Shaping a minibinder against a streptococcal methyl-accepting chemotaxis protein

The target was a Streptococcus protein annotated as a methyl-accepting chemotaxis protein, and the chain used here may be just one domain of it.

Target sequence: MKLKHFLAVGLASYAGYQAYKNRERIKNTVLVAIETREAMSLDLDKIKDSLSTIQEESYKVNQINQDLTYKFRVFEKEAQAHLNEIKSITAKYQESK

Its site was a largely helical stretch from Val61 to Lys97. Nonpolar side chains such as Leu68, Phe72, Phe75, Leu83, Ile86 and Ile89 lay among polar and charged ones such as Lys71, Glu76, His82 and Thr90. The binder was a 63-residue miniprotein that laid two helices against this stretch.

Starting binder: SEEAPRKMQASFSKIQTAGDELESELESAARRYGSPIAAELLEKLKARRRSITEIYNEPMALL

The predicted pose of the binder on its target:
């Protein structure tokens, strides 16, 4: 019984002394953790805004690429139609000779 | 008769006008946005236009 009480008082006194001795370090550690969390939140917000901008620009580029692909296909069809017309004219010209 | 050369030249001119306009758009998109798709289409368009010009020049030599 007496030995357990002396050990408990000793541990409590040592713990109290360590808490008092380290009070500024404990406070500074908590302040750094808070500041780190706030800095991380701001960085995440910047990343989120940058991703939103990238998504908007990607959407615009995809629309432009689809439009140009369509216009290229239209060009191919119309060019082939004009080439077929040229071939028809050539055939008629050679026959009239 | 000069009707056949005139009609063939008119048809070719329409192809060339459409090709010039599309080439300008493709060059602008490749430059401004760095679009690999626009650059690929530009190369295909240039190759097709060379082929079209060769096809056109052959009949014109007959006239």
């Amino acid at each position: 019984m007496k030995l357990k009480h002396f050990l408990a008082v000793g541990l409590a006194s040592y713990a109290g002394y360590q808490a008092y001795k380290n009070r500024e370090r404990i406070k500074n550690t908590v302040l750094v953790a808070i500041e780190t969390r706030e800095a991380m939140s701001l960085d995440l917000d910047k990343i989120k805004d940058s991703l939103s901008t990238i998504q908007e620009e990607s959407y615009k580029v995809n629309q432009i690429n689809q439009d140009l692909t369509y216009k290229f296909r239209v060009f191919e069809k119309e060019a082939q139609a004009h080439l077929n017309e040229i071939k028809s004219i050539t055939a008629k010209y050679q026959e009239s000779k | 008769s000069e009707e056949a050369p005139r009609k063939m030249q008119a048809s070719f001119s329409k192809i060339q006008t459409a090709g010039d306009e599309l080439e300008s758009e493709l060059e602008s998109a490749a430059r401004r946005y760095g679009s690999p798709i626009a650059a690929e289409l530009l190369e295909k368009l240039k190759a097709r236009r060379r082929s079209i010009t060769e096809i056109y020049n052959e009949p014109m030599a007959l006239l």

Nothing was measured: the structures were predicted, and each effect came from comparing computed assessments of the interface. Each step made a replacement in the running best, which was initially the starting binder.

The first step was E25Y, in the binder's first helix, where Glu25 formed a salt bridge with the target's Lys71. The variant scored below the starting binder and was discarded. Tyr25 hydrogen-bonded to the target's Asp67 and lay against Leu68 and Lys71. Elsewhere, the binder's Ala29 reached Leu68 and its Arg48 paired with Glu76, while its Leu41 lost touch with Thr69. The bulky ring may have shifted how the helices sat, although these mixed changes gave no clear cause.

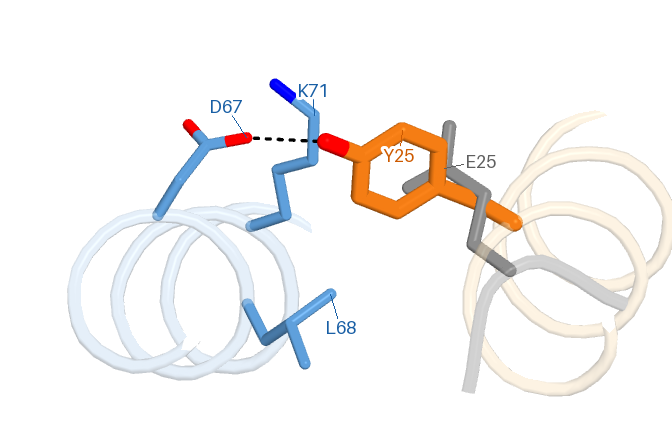
E25Y beside the target's Asp67, Leu68 and Lys71, with the old side chain in gray, the new one in orange and target residues in blue. These views use one predicted model apiece and draw its polar contacts as dashes; the text counts only contacts that most of the models share.

Next came L63Q, at the binder's C-terminus, where Leu63 rested on the target's Tyr93. This design scored level with the running best and was not kept. Gln63 found no stable partner on the target, which suggested that the terminal hydrophobic contact had contributed little.

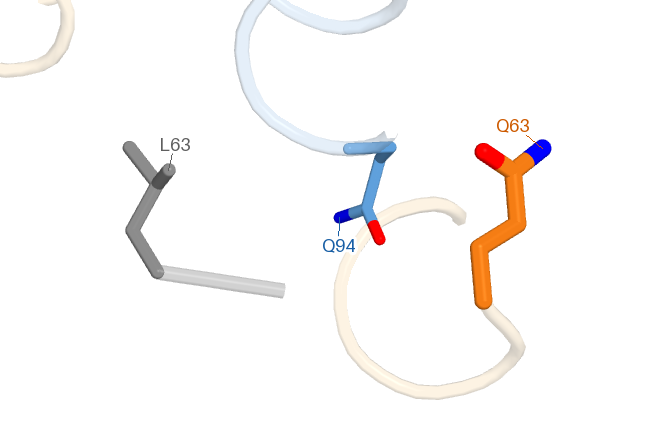
L63Q near the target's Gln94, with the old binder superimposed on the new pose.

The third step, M8F, altered a methionine early in the first helix that nestled against the target's Ile86 and Ile89. The result fell far below the running best and was rejected. The complex could not be placed with confidence, so no contacts could be assigned to Phe8. One possible reason was that a broad, rigid ring could not follow the surface of the isoleucines as a flexible chain could.

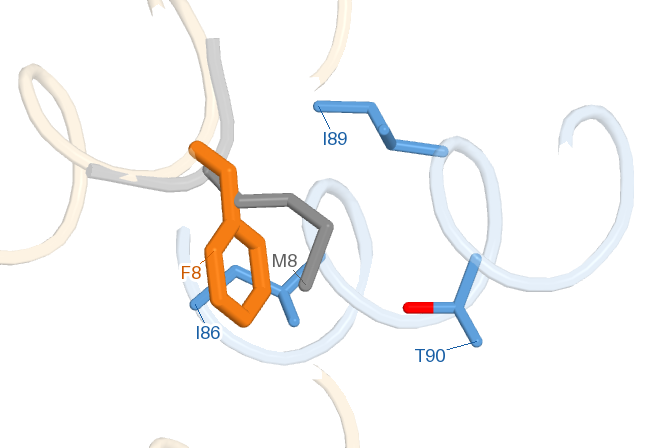
M8F with the target's Ile86, Ile89 and Thr90.

One helical turn along, S11N replaced a serine that touched the target's His82 and Ile86 and hydrogen-bonded to Glu85. It scored above the starting binder and became the running best. Asn11 made its hydrogen bond to His82 instead, and fitted against His82, Glu85 and Ile86. In the second helix, the binder's Arg48 also settled against the target's Glu76 and formed a salt bridge. The longer amide probably filled this partly polar patch better than a hydroxyl, though the distant change may have helped too.

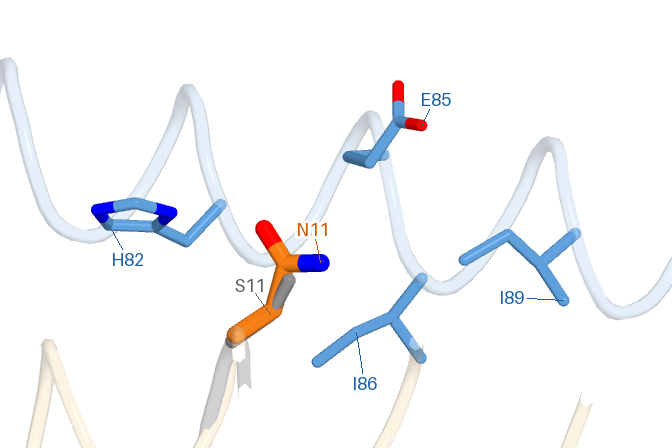
S11N among the target's His82, Glu85, Ile86 and Ile89.

With Asn11 in place, the fifth step was I37Q. Ile37, near the start of the second helix, leaned on the target's Asn65. The variant came out about even with the running best, and isoleucine stayed. Gln37 leaned on the same asparagine, while the binder's Arg48 lost its close packing with Glu76. A polar neighbor like Asn65 apparently had no strong preference between a hydrocarbon and an amide.

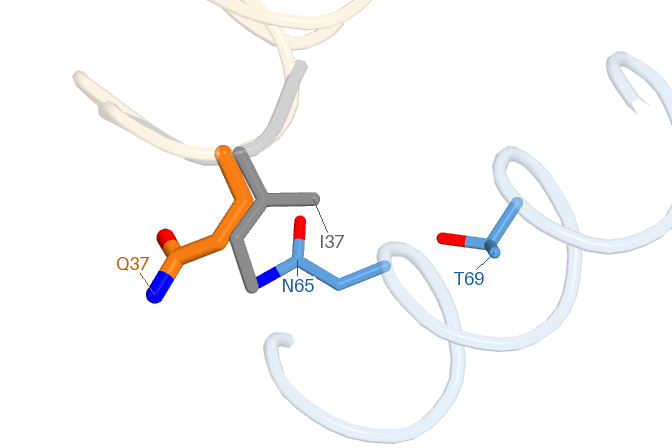
I37Q beside the target's Asn65 and Thr69.

K44Q changed a lysine in the second helix that lay across the target's Phe72. It scored neither above nor below the running best and was set aside. Gln44 covered the same ring. Both residues have methylene groups that can rest on an aromatic surface, so the contact probably depended on this stem more than on the positive charge.

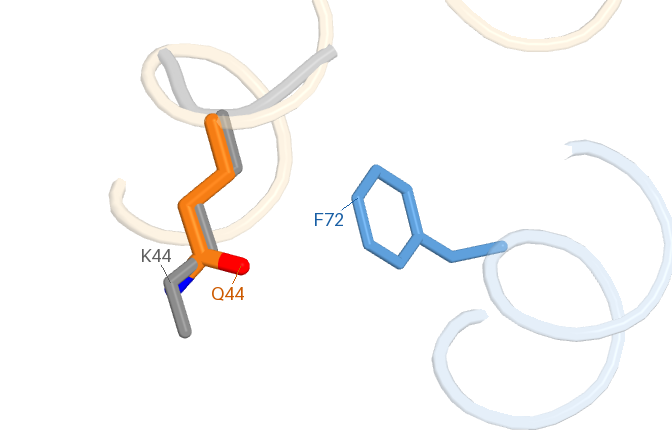
K44Q next to the target's Phe72.

The seventh step applied M8F to the design containing Asn11, in which Met8 still met the target's Ile86 and Ile89. The variant scored far below the running best, and methionine was retained. This time contacts could be read: Phe8 touched Ile86 but missed Ile89. The binder's Asn11 also lost its packing with Glu85, and its Ile15 parted from Leu83. The ring seemed to disturb the seating of the first helix over several turns, showing that a hydrophobic residue can still have an unsuitable shape for a hydrophobic patch.

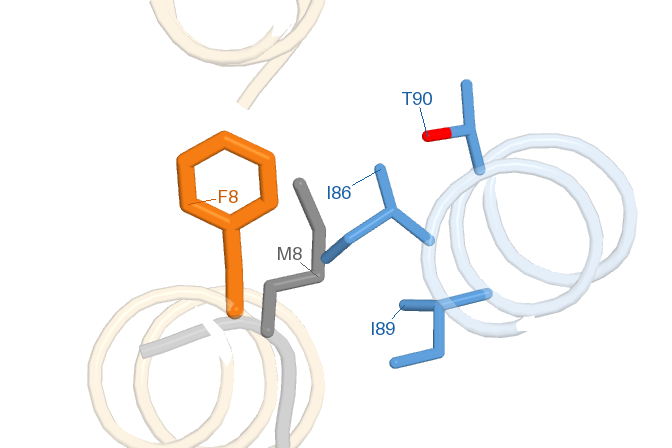
M8F in the Asn11 design, with the target's Ile86, Ile89 and Thr90.

R48M followed, in the middle of the second helix. Arg48 lay against the target's Glu76, formed a salt bridge with it and hydrogen-bonded to Gln80. The replacement scored below the running best and was dropped. Met48 touched Phe72, Phe75 and Glu76 but made neither polar bond. Its slender nonpolar chain apparently did not offer enough to make up for the large, polar end of arginine.

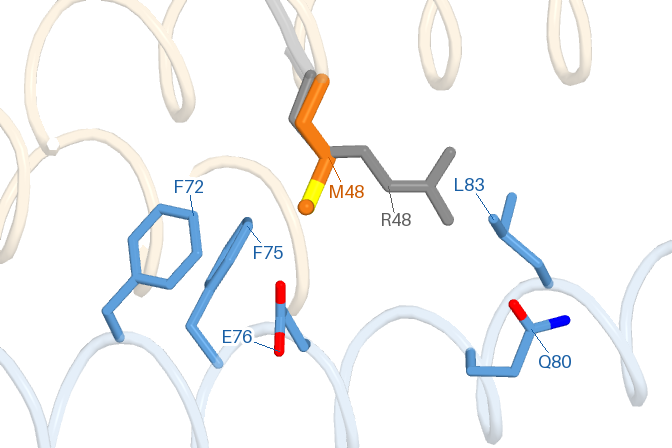
R48M among the target's Phe72, Phe75, Glu76, Gln80 and Leu83.

The ninth step was P59Q, late in the second helix, where Pro59 touched only the target's Thr90. This variant scored above the running best and took its place. Gln59 extended across Ile86, Lys87 and Thr90 and hydrogen-bonded to the threonine. Farther away, the binder's Glu25 no longer sat close to the like-charged Asp67 of the target. The added reach and hydrogen bond plausibly explained the gain. Glutamine also restores the backbone NH that proline lacks, which may have steadied the helix.

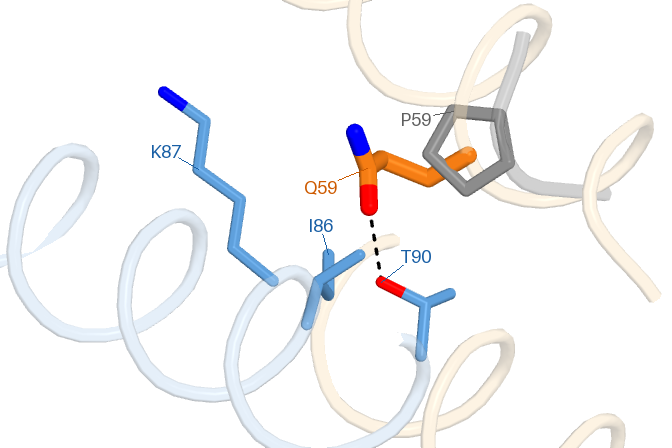
P59Q with the target's Ile86, Lys87 and Thr90.

The running best now carried S11N+P59Q, and Y33H was tested on it. Tyr33, at the end of the first helix, covered the target's Val61 and Ile64. The design scored on a par with the running best and was not adopted. His33 covered the same residues, so a smaller, more polar ring seemed sufficient at this edge of the site.

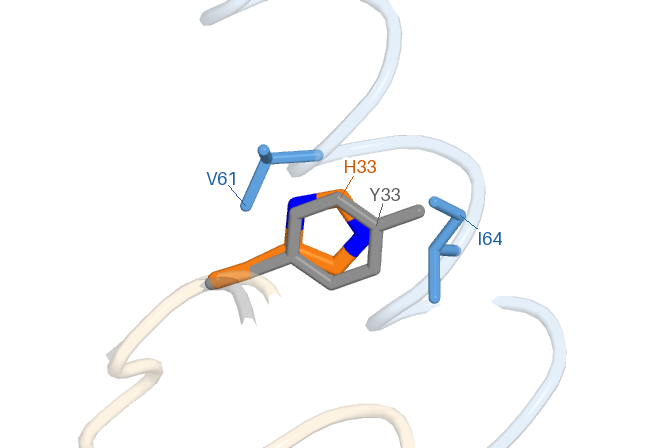
Y33H against the target's Val61 and Ile64.

L62I concerned the end of the second helix, where Leu62 only grazed the target's Thr90 and Gln94. The outcome was essentially unchanged, and leucine remained. Ile62 made fuller contact with both residues, but nonpolar packing against polar side chains at the rim presumably added little.

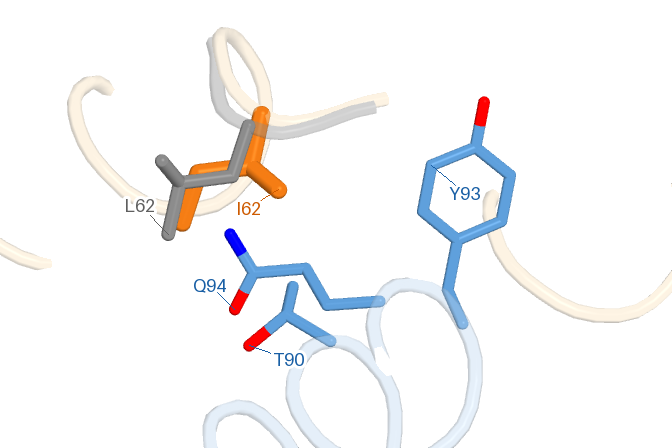
L62I near the target's Thr90, Tyr93 and Gln94.

In the twelfth step, A18M lengthened a small residue in the first helix that sat against the target's Phe75. It roughly matched the running best and was not carried forward. Met18 kept Phe75 and also reached Glu78. Meanwhile, the binder's Glu25 moved back near Asp67, and its Arg48 lost packing with Glu76. There was evidently room for a longer chain, but any benefit may have been offset by these shifts.

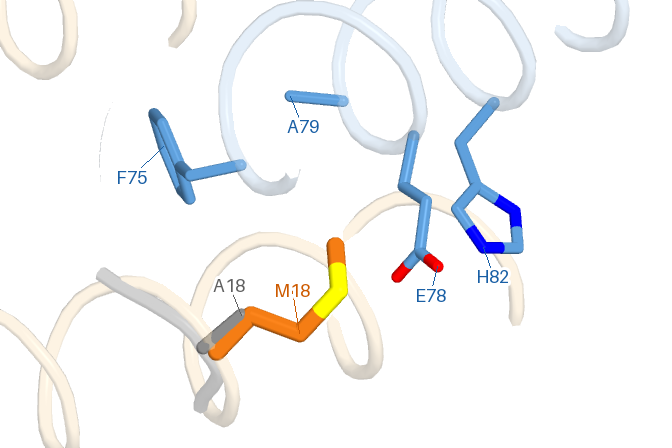
A18M with the target's Phe75, Glu78, Ala79 and His82.

E25P returned to the binder's glutamate that paired with the target's Lys71. The variant scored about the same as the running best, which stood. Pro25 gave up the salt bridge and touched Leu68, with no evident penalty despite proline's tendency to disrupt helices. The salt bridge thus appeared dispensable, perhaps because Glu25 also lay near the acidic Asp67. This made bulk a likelier cause than lost charge for the earlier tyrosine result, though the two were tested in different backgrounds.

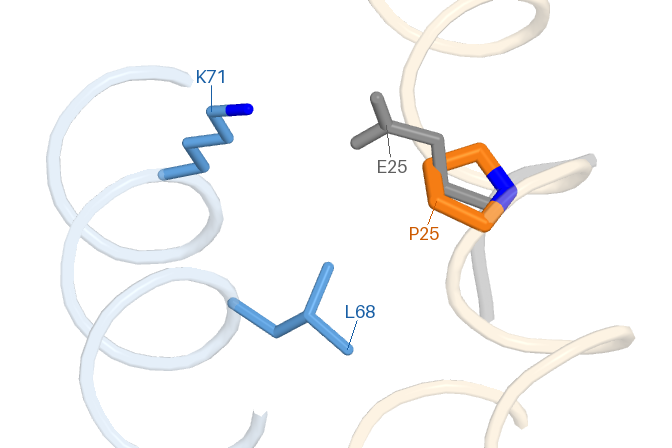
E25P beside the target's Leu68 and Lys71.

M8L came next. In the running best, Met8 contacted the target's Thr90 as well as Ile86 and Ile89. The leucine variant scored level and was not kept. Leu8 held both isoleucines but not Thr90, and the binder's Asn11 lost its packing with His82. Taken with the phenylalanine results, this suggested that the position suited an aliphatic chain of moderate size, able to meet both isoleucines.

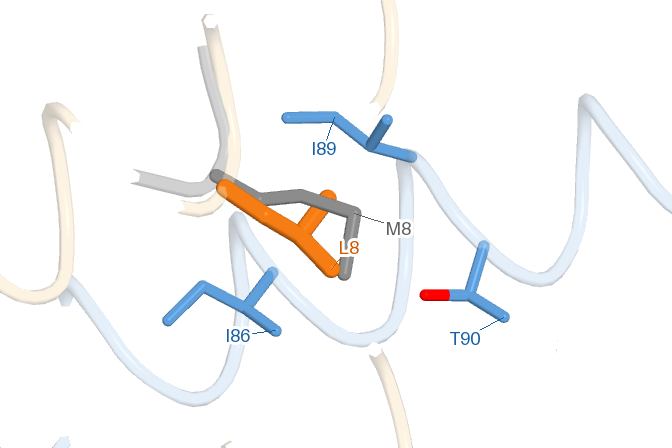
M8L with the target's Ile86, Ile89 and Thr90.

R48Y replaced the binder's arginine that engaged the target's Glu76 and Gln80. The design landed close to the running best, and arginine was retained. Tyr48 lay against Phe75 and Glu76 without the former polar bonds, and the binder's Leu41 lost contact with Thr69. Those bonds were therefore not indispensable. A large, flat group with a polar tip may have suited this spot better than methionine, although the contacts alone did not explain the difference and the backgrounds differed.

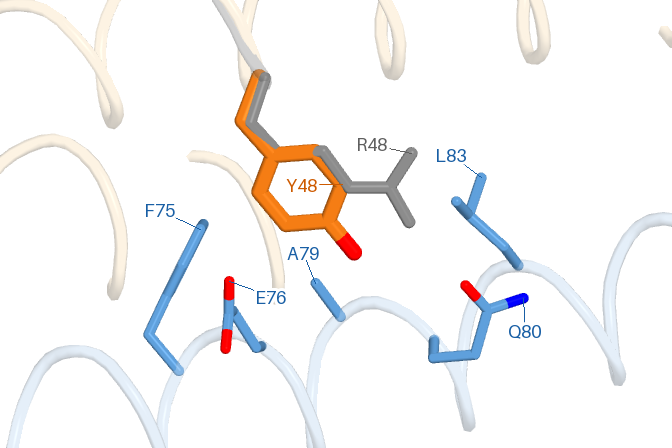
R48Y among the target's Phe75, Glu76, Ala79, Gln80 and Leu83.

L62F put a ring where the binder's Leu62 brushed the target's Thr90 and Gln94. It scored no appreciable distance above or below the running best and was left out. Phe62 rested on Thr90 alone. With leucine, isoleucine and phenylalanine faring alike, this position seemed peripheral to the interface.

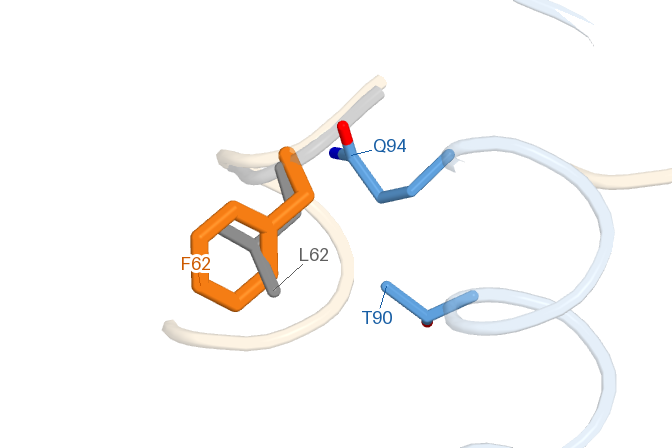
L62F near the target's Thr90 and Gln94.

The best design overall was S11N+P59Q. It scored far above the starting binder, and its interface was predicted with confidence.

Final binder: SEEAPRKMQANFSKIQTAGDELESELESAARRYGSPIAAELLEKLKARRRSITEIYNEQMALL

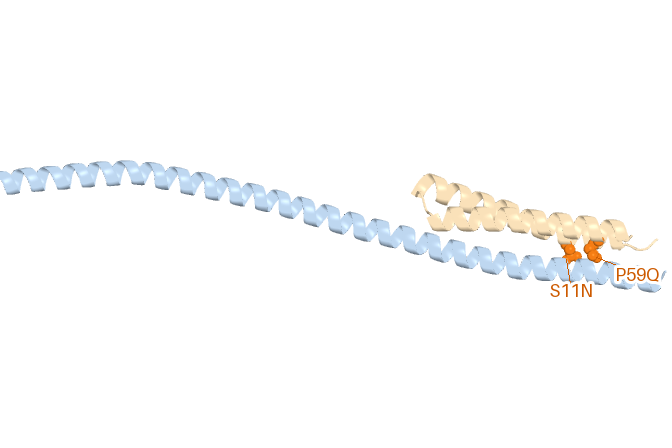
The whole final complex, with the target in pale blue, the binder in pale orange and the side chains that differ from the start as orange spheres.

For this target, the predictions favored two helices covering a long nonpolar stripe. The binder's Ile15, Leu22, Leu26, Leu41, Leu45, Ile52 and Ile55 together covered the target's Leu68, Phe72, Phe75 and Leu83, although their importance was inferred from contacts and never tested by replacement. Binder position 8 called for methionine or leucine against Ile86 and Ile89. The predicted gains came from amides that both packed and hydrogen-bonded, with Asn11 at the target's His82 and Gln59 at its Thr90. Position 48 did best with arginine or tyrosine beside Glu76, while positions 18, 33, 37, 44, 62 and 63 tolerated the alternatives tried. The predictions argued against phenylalanine at position 8 above all, and also against tyrosine at 25 and methionine at 48.